# Nanobody substitutions against a Planotetraspora polyketide cyclase

The target is a polyketide cyclase from Planotetraspora.

Target sequence: MSSPSLPEPVAAYLRAKRAHDSEGLVGTLTEDAVIIDDGNRHQGADAIRAWNDEASKKVRATYDVKEVKEAGGRTLVSVEVGGDFPGSPVVLGFEFTVDGDKISALTIAP

Starting nanobody: QVQLQESGGGLVQAGGSLRLSCAASGNISSIYVVGWYRQAPGKEREFVAAIFRSGRTKYADSVKGRFTISRDNAKNTVYLQMNSLKPEDTAVYYCASTSTTYWGQGTQVTVSS

Folding the sequences together gives this model.
């Protein structure tokens, strides 16, 4: 079974995430993009930058793509997240909505 | 920085139950994940269970079906309910929000046959 390739903005997001590069990460997003992380909402560049900076301070996690699916106009990526936390590594679902060449929404959940 | 403190250990007969508590000094809902580890004499520390901020849980295979981790945000406490205890569960139990940092004193669980 072959996996579909990642849309370019999704691939760019994951590269920035792996590099702990909050400016690069925000660059992949639309102006009013929304990220929901475990039910916590972060909207817009300033909030998302702050969220990503804080997460990187707590854990310099690794992100390993395990599976990619396309469903209903969304890109679902299973990502193995590793780091200095109990129960590491853990597989999380990243559900991206792409709008043109940028990401307009992302939900991260188990 | 939120501090975590273990309690609730004790001596129990095989087949019995204990409930461990992991009390946080601050807002426990701000912690991405809280987990339990254990270390028996002469053995390496091993992962037991974790609860994520989302409510997702993860268990070591050796405790699945017997242990339940839960969180009470109002009490700033994570619990480990340990049922059907076995002598092999004898260890010092630690709670932590990381897997590599300083550990507290832990709480001793001793399961007699």
């Amino acid at each position: 079974m072959s996996s579909p390739s990642l849309p370019e903005p999704v691939a760019a997001y994951l590269r920035a995430k792996r590099a702990h590069d909050s400016e690069g990460l925000v660059g992949t997003l639309t102006e009013d993009a929304v990220i929901i992380d475990d039910g916590n909402r972060h909207q817009g560049a300033d909030a998302i930058r702050a969220w990503n900076d804080e997460a990187s301070k707590k854990v310099r996690a690794t992100y390993d793509v395990k599976e990619v699916k396309e469903a209903g106009g969304r890109t679902l990526v299973s990502v193995e997240v590793g780091g200095d936390f109990p129960g590491s590594p853990v597989v999380l679902g990243f559900e991206f909505t792409v709008d043109g060449d940028k990401i307009s929404a992302l939900t991260i959940a188990p | 920085q939120v501090q975590l403190q273990e309690s609730g250990g004790g001596l129990v007969q095989a087949g019995g139950s204990l409930r461990l508590s992991c009390a946080a000094s601050g807002n426990i809902s701000s912690i991405y994940v809280v987990g339990w580890y254990r270390q028996a004499p002469g053995k390496e520390r091993e992962f037991v269970a974790a609860i994520f901020r989302s409510g997702r849980t993860k268990y070591a295979d050796s405790v699945k079906g017997r242990f339940t981790i839960s969180r009470d945000n109002a009490k700033n406490t994570v619990y480990l309910q340990m049922n059907s205890l076995k002598p092999e569960d004898t260890a010092v139990y630690y709670c932590a929000s990381t897997s590599t940092t300083y550990w507290g004193q832990g709480t001793q669980v001793t399961v007699s046959s």

The site is mostly loop, centred on target D84, F85, P86 and G87 and flanked by target D38, V90, P110 and the helical K58. Numbering is sequential along each chain, not by an antibody scheme, and residues belong to the binder unless marked as the target's. All structures and outcomes here are computed rather than measured, so real binding may differ.

## 1. G35M/A96V/S97D

G35 in CDR1 and A96 in CDR3 graze target P86, while neighbouring S97 brushes target D84, F85 and P86. The predicted outcome is a large loss of binding. No reliable pose emerges; the larger side chains may crowd the target loop.

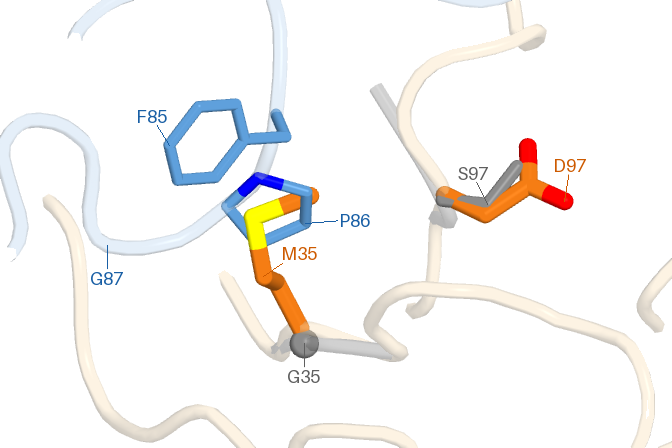
S97D and G35M on the earlier pose near target F85, P86 and G87, with old side chains gray, new ones orange and target residues blue. Throughout, dashed lines are the polar contacts of just the one model drawn; the text follows the consensus of the predictions, so the two can differ.

## 2. Y32F/K58Y/S97I

Y32 in CDR1 has no lasting contact and S97 only faint ones, while K58 in CDR2 hydrogen-bonds to the backbone of target G87 and P89. Modelled affinity declines steeply from the running best. The pose is uncertain, though losing the lysine's bonds is a plausible cause.

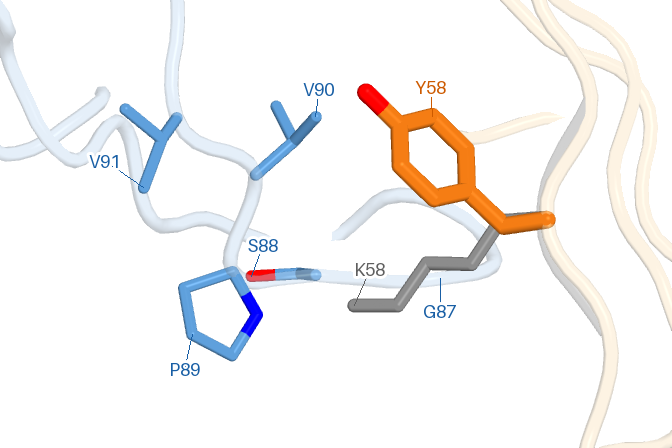
K58Y on the earlier pose, beside target G87, S88 and P89.

## 3. V33W/K58H/T98Y

V33 in CDR1 rests on target F85 and P86, K58 holds the target loop's backbone, and T98 in CDR3 meets target D84. The change seems to hurt predicted binding badly. Without a dependable pose, I can only suspect excess aromatic bulk or the missing lysine.

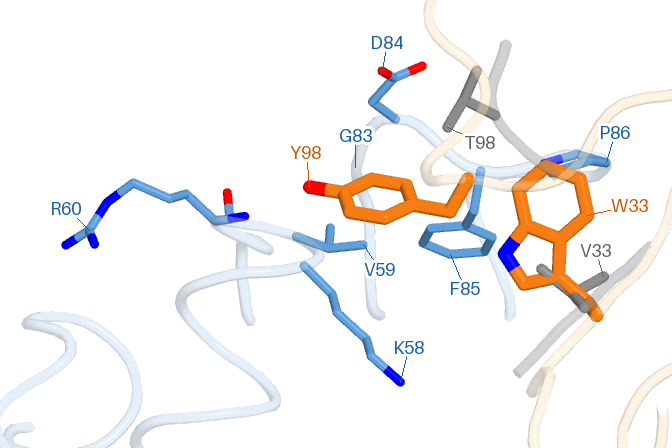
V33W and T98Y on the earlier pose, near target V59, D84, F85 and P86.

## 4. V33L/R56S/S99A

V33 contacts target F85 and P86, R56 in CDR2 leans on target P110, and S99 in CDR3 hydrogen-bonds to target D84. This variant's computed affinity is lower than the running best's. It cannot be placed confidently, but serine may cover the target proline less well.

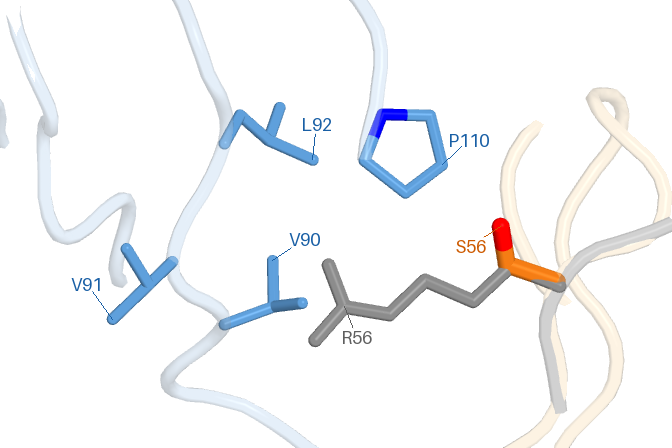
R56S on the earlier pose, near target V90 and P110.

## 5. F52I/R56Q/S97R

F52 in CDR2 lies against target F85 and V90, R56 meets target P110, and S97 skims the target loop. The outcome is a large expected loss of binding. The pose is unresolved; removing the ring or forcing arginine beside the loop could be responsible.

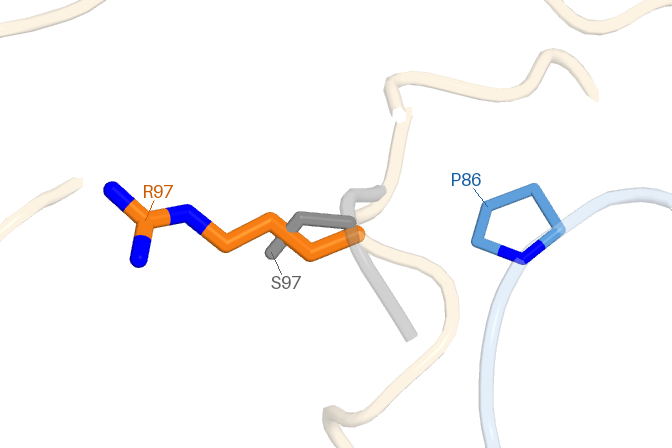
S97R on the earlier pose, beside target P86.

## 6. Y32D/F52L/S97W

Y32 has no steady partner, F52 covers target F85 and V90, and S97 just reaches the target loop. Predicted affinity falls far below the running best. Again no pose is trustworthy, and the suspects are similar: a lost ring at 52 and bulk at 97.

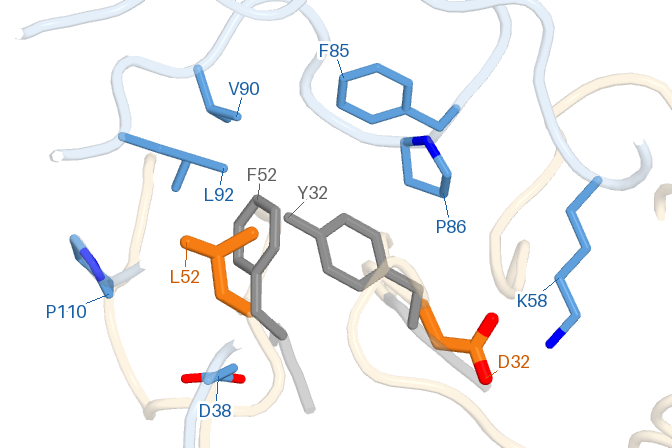
F52L and Y32D with target D38, K58, F85 and V90.

## 7. F52W/R56Y/S99G

F52 sits on target F85 and V90, R56 touches target P110, and S99 bonds to target D84 through backbone and side chain. The change seems to help modelled binding, and all three substitutions enter the running best.

W52 meets target G87 and V90, Y56 covers target P110, and G99 bonds backbone to backbone with target D84. S54 gains a backbone bond to target D38, T98 shifts onto target V59 and F85, and T100 loses a bond to target D84. Broad rings probably suit the nonpolar patch, though no substitution is isolated.

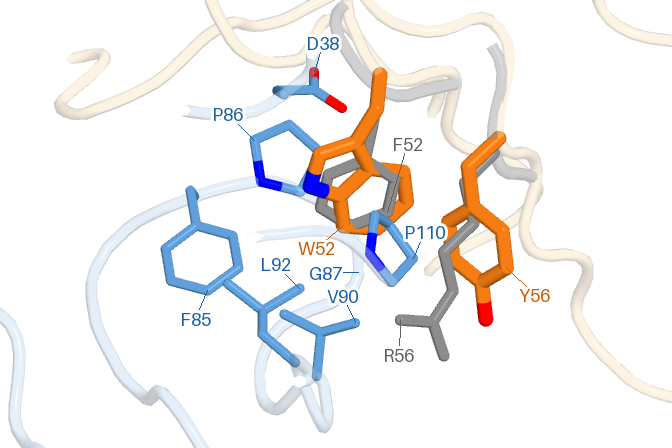
F52W and R56Y with target G87, V90 and P110.

## 8. V33P/T98S/T100L

V33 contacts target F85 and P86, T98 contacts target V59 and F85, and T100 in CDR3 now only grazes target D84. The variant's predicted affinity is much higher, and it becomes the running best.

P33 stays on target F85, S98 makes only light contacts, and L100 spreads across target D84, F85 and P86. W52 also reaches target D38, and R53 in CDR2 hydrogen-bonds to target D38 and N40. Leucine plausibly suits the target's two nonpolar rings, but the three substitutions share the credit.

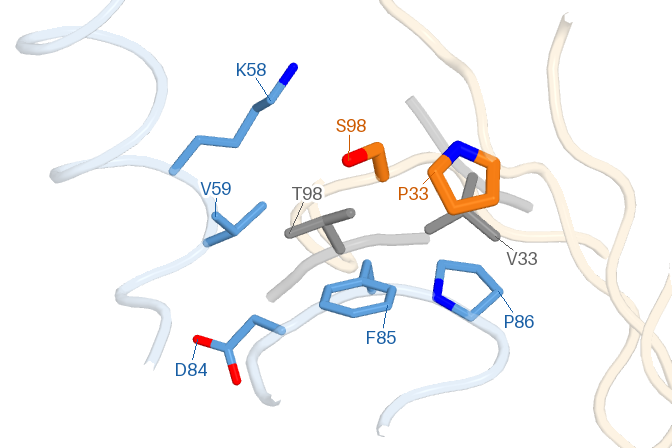
T98S and V33P with target V59, F85 and P86.

## 9. S30N/Y56R/A96G

The backbone of S30 in CDR1 bonds to target K58, Y56 covers target P110, and A96 grazes target P86. The computed outcome is a loss of binding. N30 loses the bond, R56 still meets target P110, and G96 remains peripheral. The missing bond or ring may outweigh a new bond from R53 to target G39.

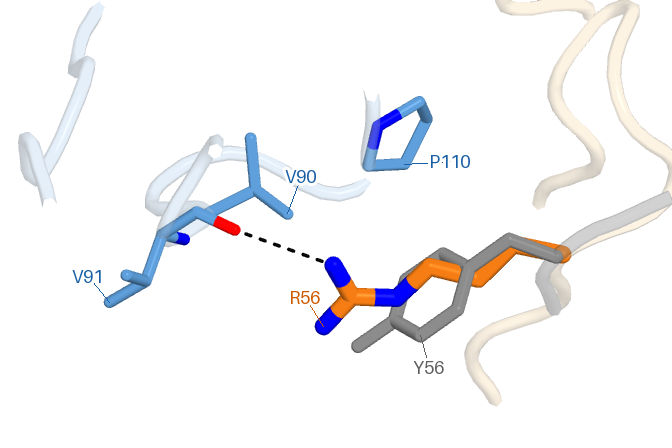
Y56R with target V90, V91 and P110.

## 10. W52K/R53Y/Y56M

W52 spans target D38, F85, G87, V90 and P110, R53 bonds to target D38 and N40, and Y56 rests on target P110. Expected affinity declines sharply from the running best. No convincing pose remains, perhaps because charged lysine cannot replace tryptophan's broad face.

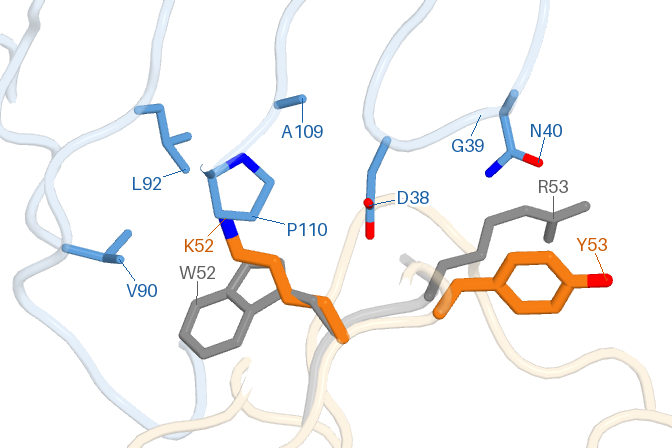
W52K and R53Y on the earlier pose, near target D38, N40 and V90.

## 11. W52F/Y56V/K58E

W52 and Y56 cover the patch around target V90 and P110, while K58 bonds to target G87 and P89. The change seems to hurt greatly in the prediction.

The nanobody relocates: F52 and V56 meet target A19, and E58 forms a salt bridge with target R18. Glutamate cannot donate hydrogen bonds to backbone carbonyls, which may help explain leaving the original site.

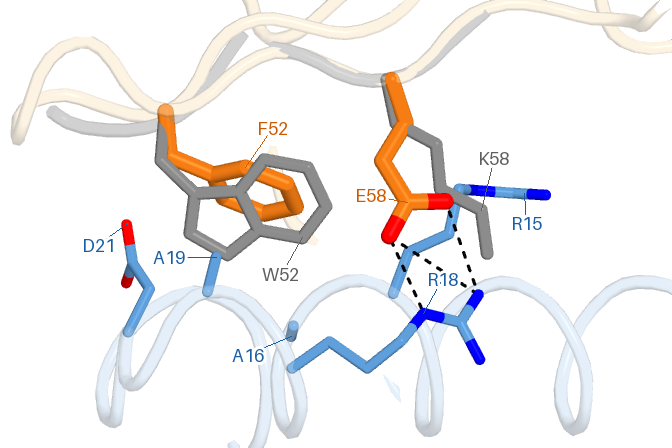
W52F and K58E near target R15, R18 and A19, with the old binder laid onto the new pose.

## 12. Y56I/S98T/L100N

Y56 meets target P110, S98 makes glancing contacts, and L100 covers target D84 through P86. This variant's modelled affinity is far lower than the running best's. I56 keeps its partner and T98 regains target V59 and F85, but N100 scarcely reaches target D84. Lost nonpolar cover at 100 is a likely contributor.

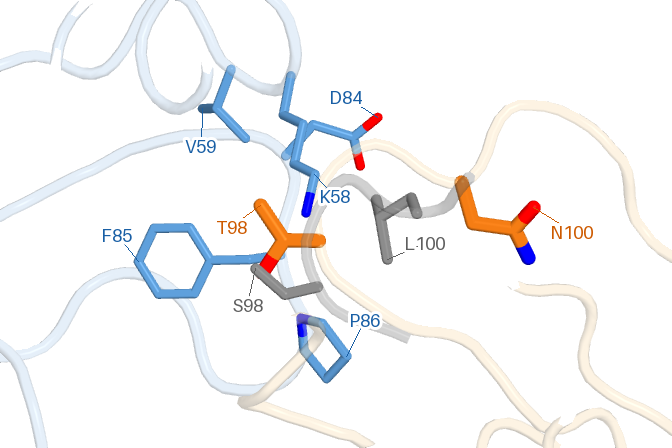
S98T and L100N with target V59, D84, F85 and P86.

## 13. Y56A/S97P/L100T

Y56 lies on target P110, S97 brushes target P86, and L100 lies along the target loop. The outcome is a large predicted loss of binding. A56 retains contact, P97 has no steady partner, and T100 only skims target D84. Leucine's absence may matter again, although proline could also distort CDR3.

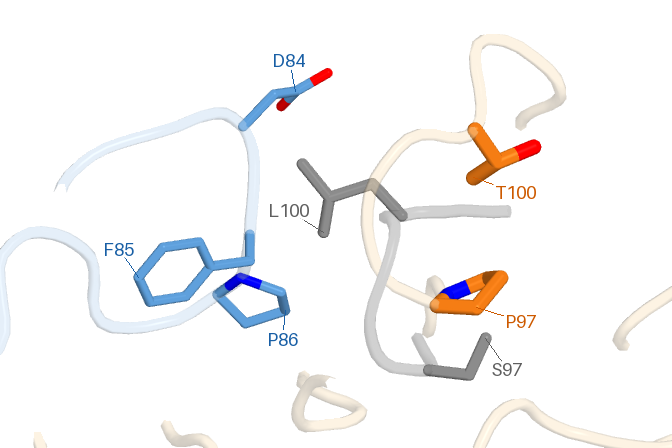
L100T and S97P with target D84, F85 and P86.

## 14. P33A/W52F/L100D

P33, W52 and L100 all touch target F85. Computed affinity drops far below the running best.

A33 keeps that contact, but F52 lacks tryptophan's reach to target D38 and P110, and R53 loses bonds to target D38 and N40. D100 hardly meets target D84, whose like charge may repel it.

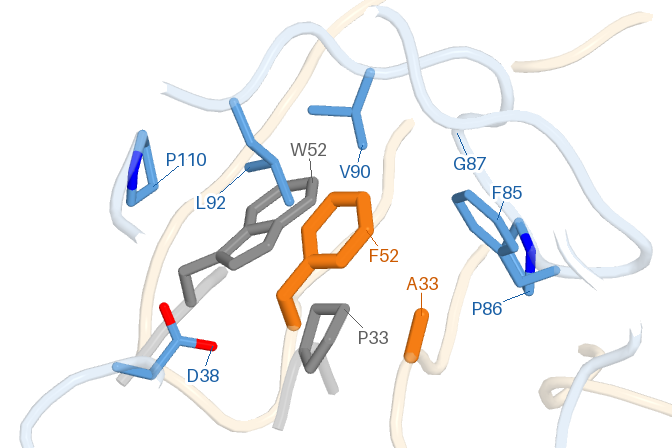
W52F and P33A with target D38, F85, V90 and P110.

## 15. K58R/S97G/G99D

K58 bonds to target G87 and P89, S97 grazes target P86, and G99 pairs with the backbone of target D84. The change seems to hurt predicted binding severely.

R58 keeps the bonds but no longer rests against target G87, and G97 stays marginal. D99 touches target K58 and gives up the backbone pairing, possibly the costlier loss.

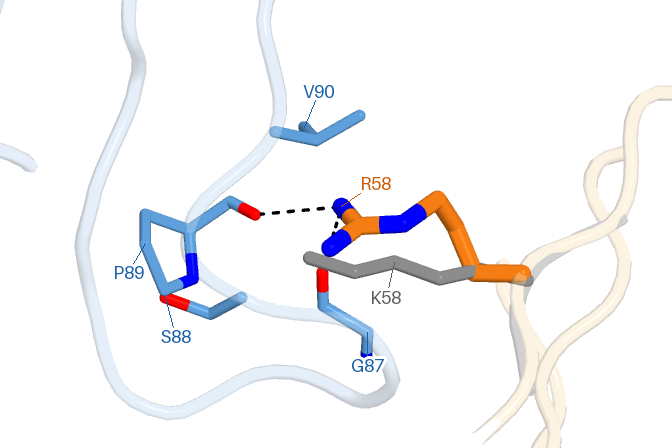
K58R with target G87, S88 and P89.

## 16. R53K/S98A/L100F

R53 engages target D38, G39 and N40, S98 touches the target lightly, and L100 covers target D84 through P86. The variant's expected affinity is similar, so the running best stands.

K53 keeps only its backbone bond to target D38, A98 meets target F85, and F100 merely brushes target D84. The contacts do not explain why so little is lost.

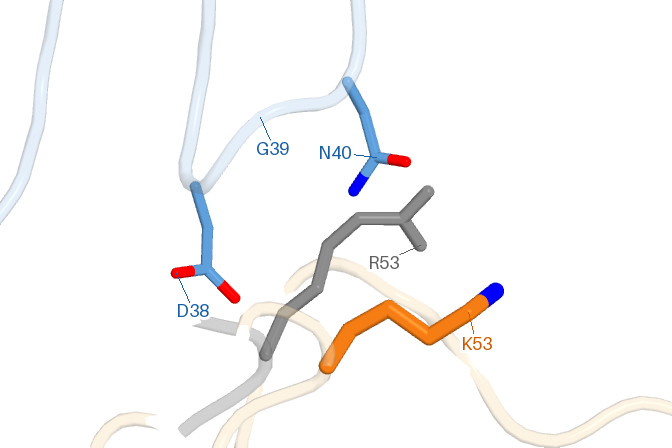
R53K with target D38, G39 and N40.

## What this target wants

The overall best is design 8, carrying V33P/F52W/R56Y/T98S/S99G/T100L. Its interface is confidently modelled, and its predicted binding is far better than the start's.

Final nanobody: QVQLQESGGGLVQAGGSLRLSCAASGNISSIYPVGWYRQAPGKEREFVAAIWRSGYTKYADSVKGRFTISRDNAKNTVYLQMNSLKPEDTAVYYCASSGLTYWGQGTQVTVSS

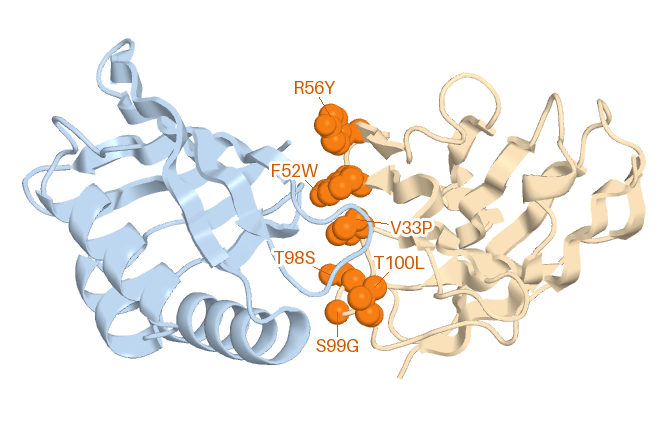
The final complex, with the target pale blue, the binder pale orange and side chains that differ from the start as orange spheres.

The predictions favor a nonpolar cradle for target F85 and P86, built from P33, A50, L100 and framework Y37 and F47. Beside it they favor broad aromatics, W52 over target V90 and P110 and Y56 on target P110. Hydrogen bonds secure the edges: K58 to the backbone of target G87 and P89, G99 to target D84, S30 to target K58, and S29, R53 and S54 to target D38 or N40. Position 98 appears to suit a small side chain, and lysine at 53 with phenylalanine at 100 is tolerated alongside A98.

Because substitutions come in groups, individual preferences remain inferences. With that caution, the predictions argue against polar residues at 100, shrinking W52, removing the ring at 56, replacing binder K58, and adding bulk or charge at 97 or 99.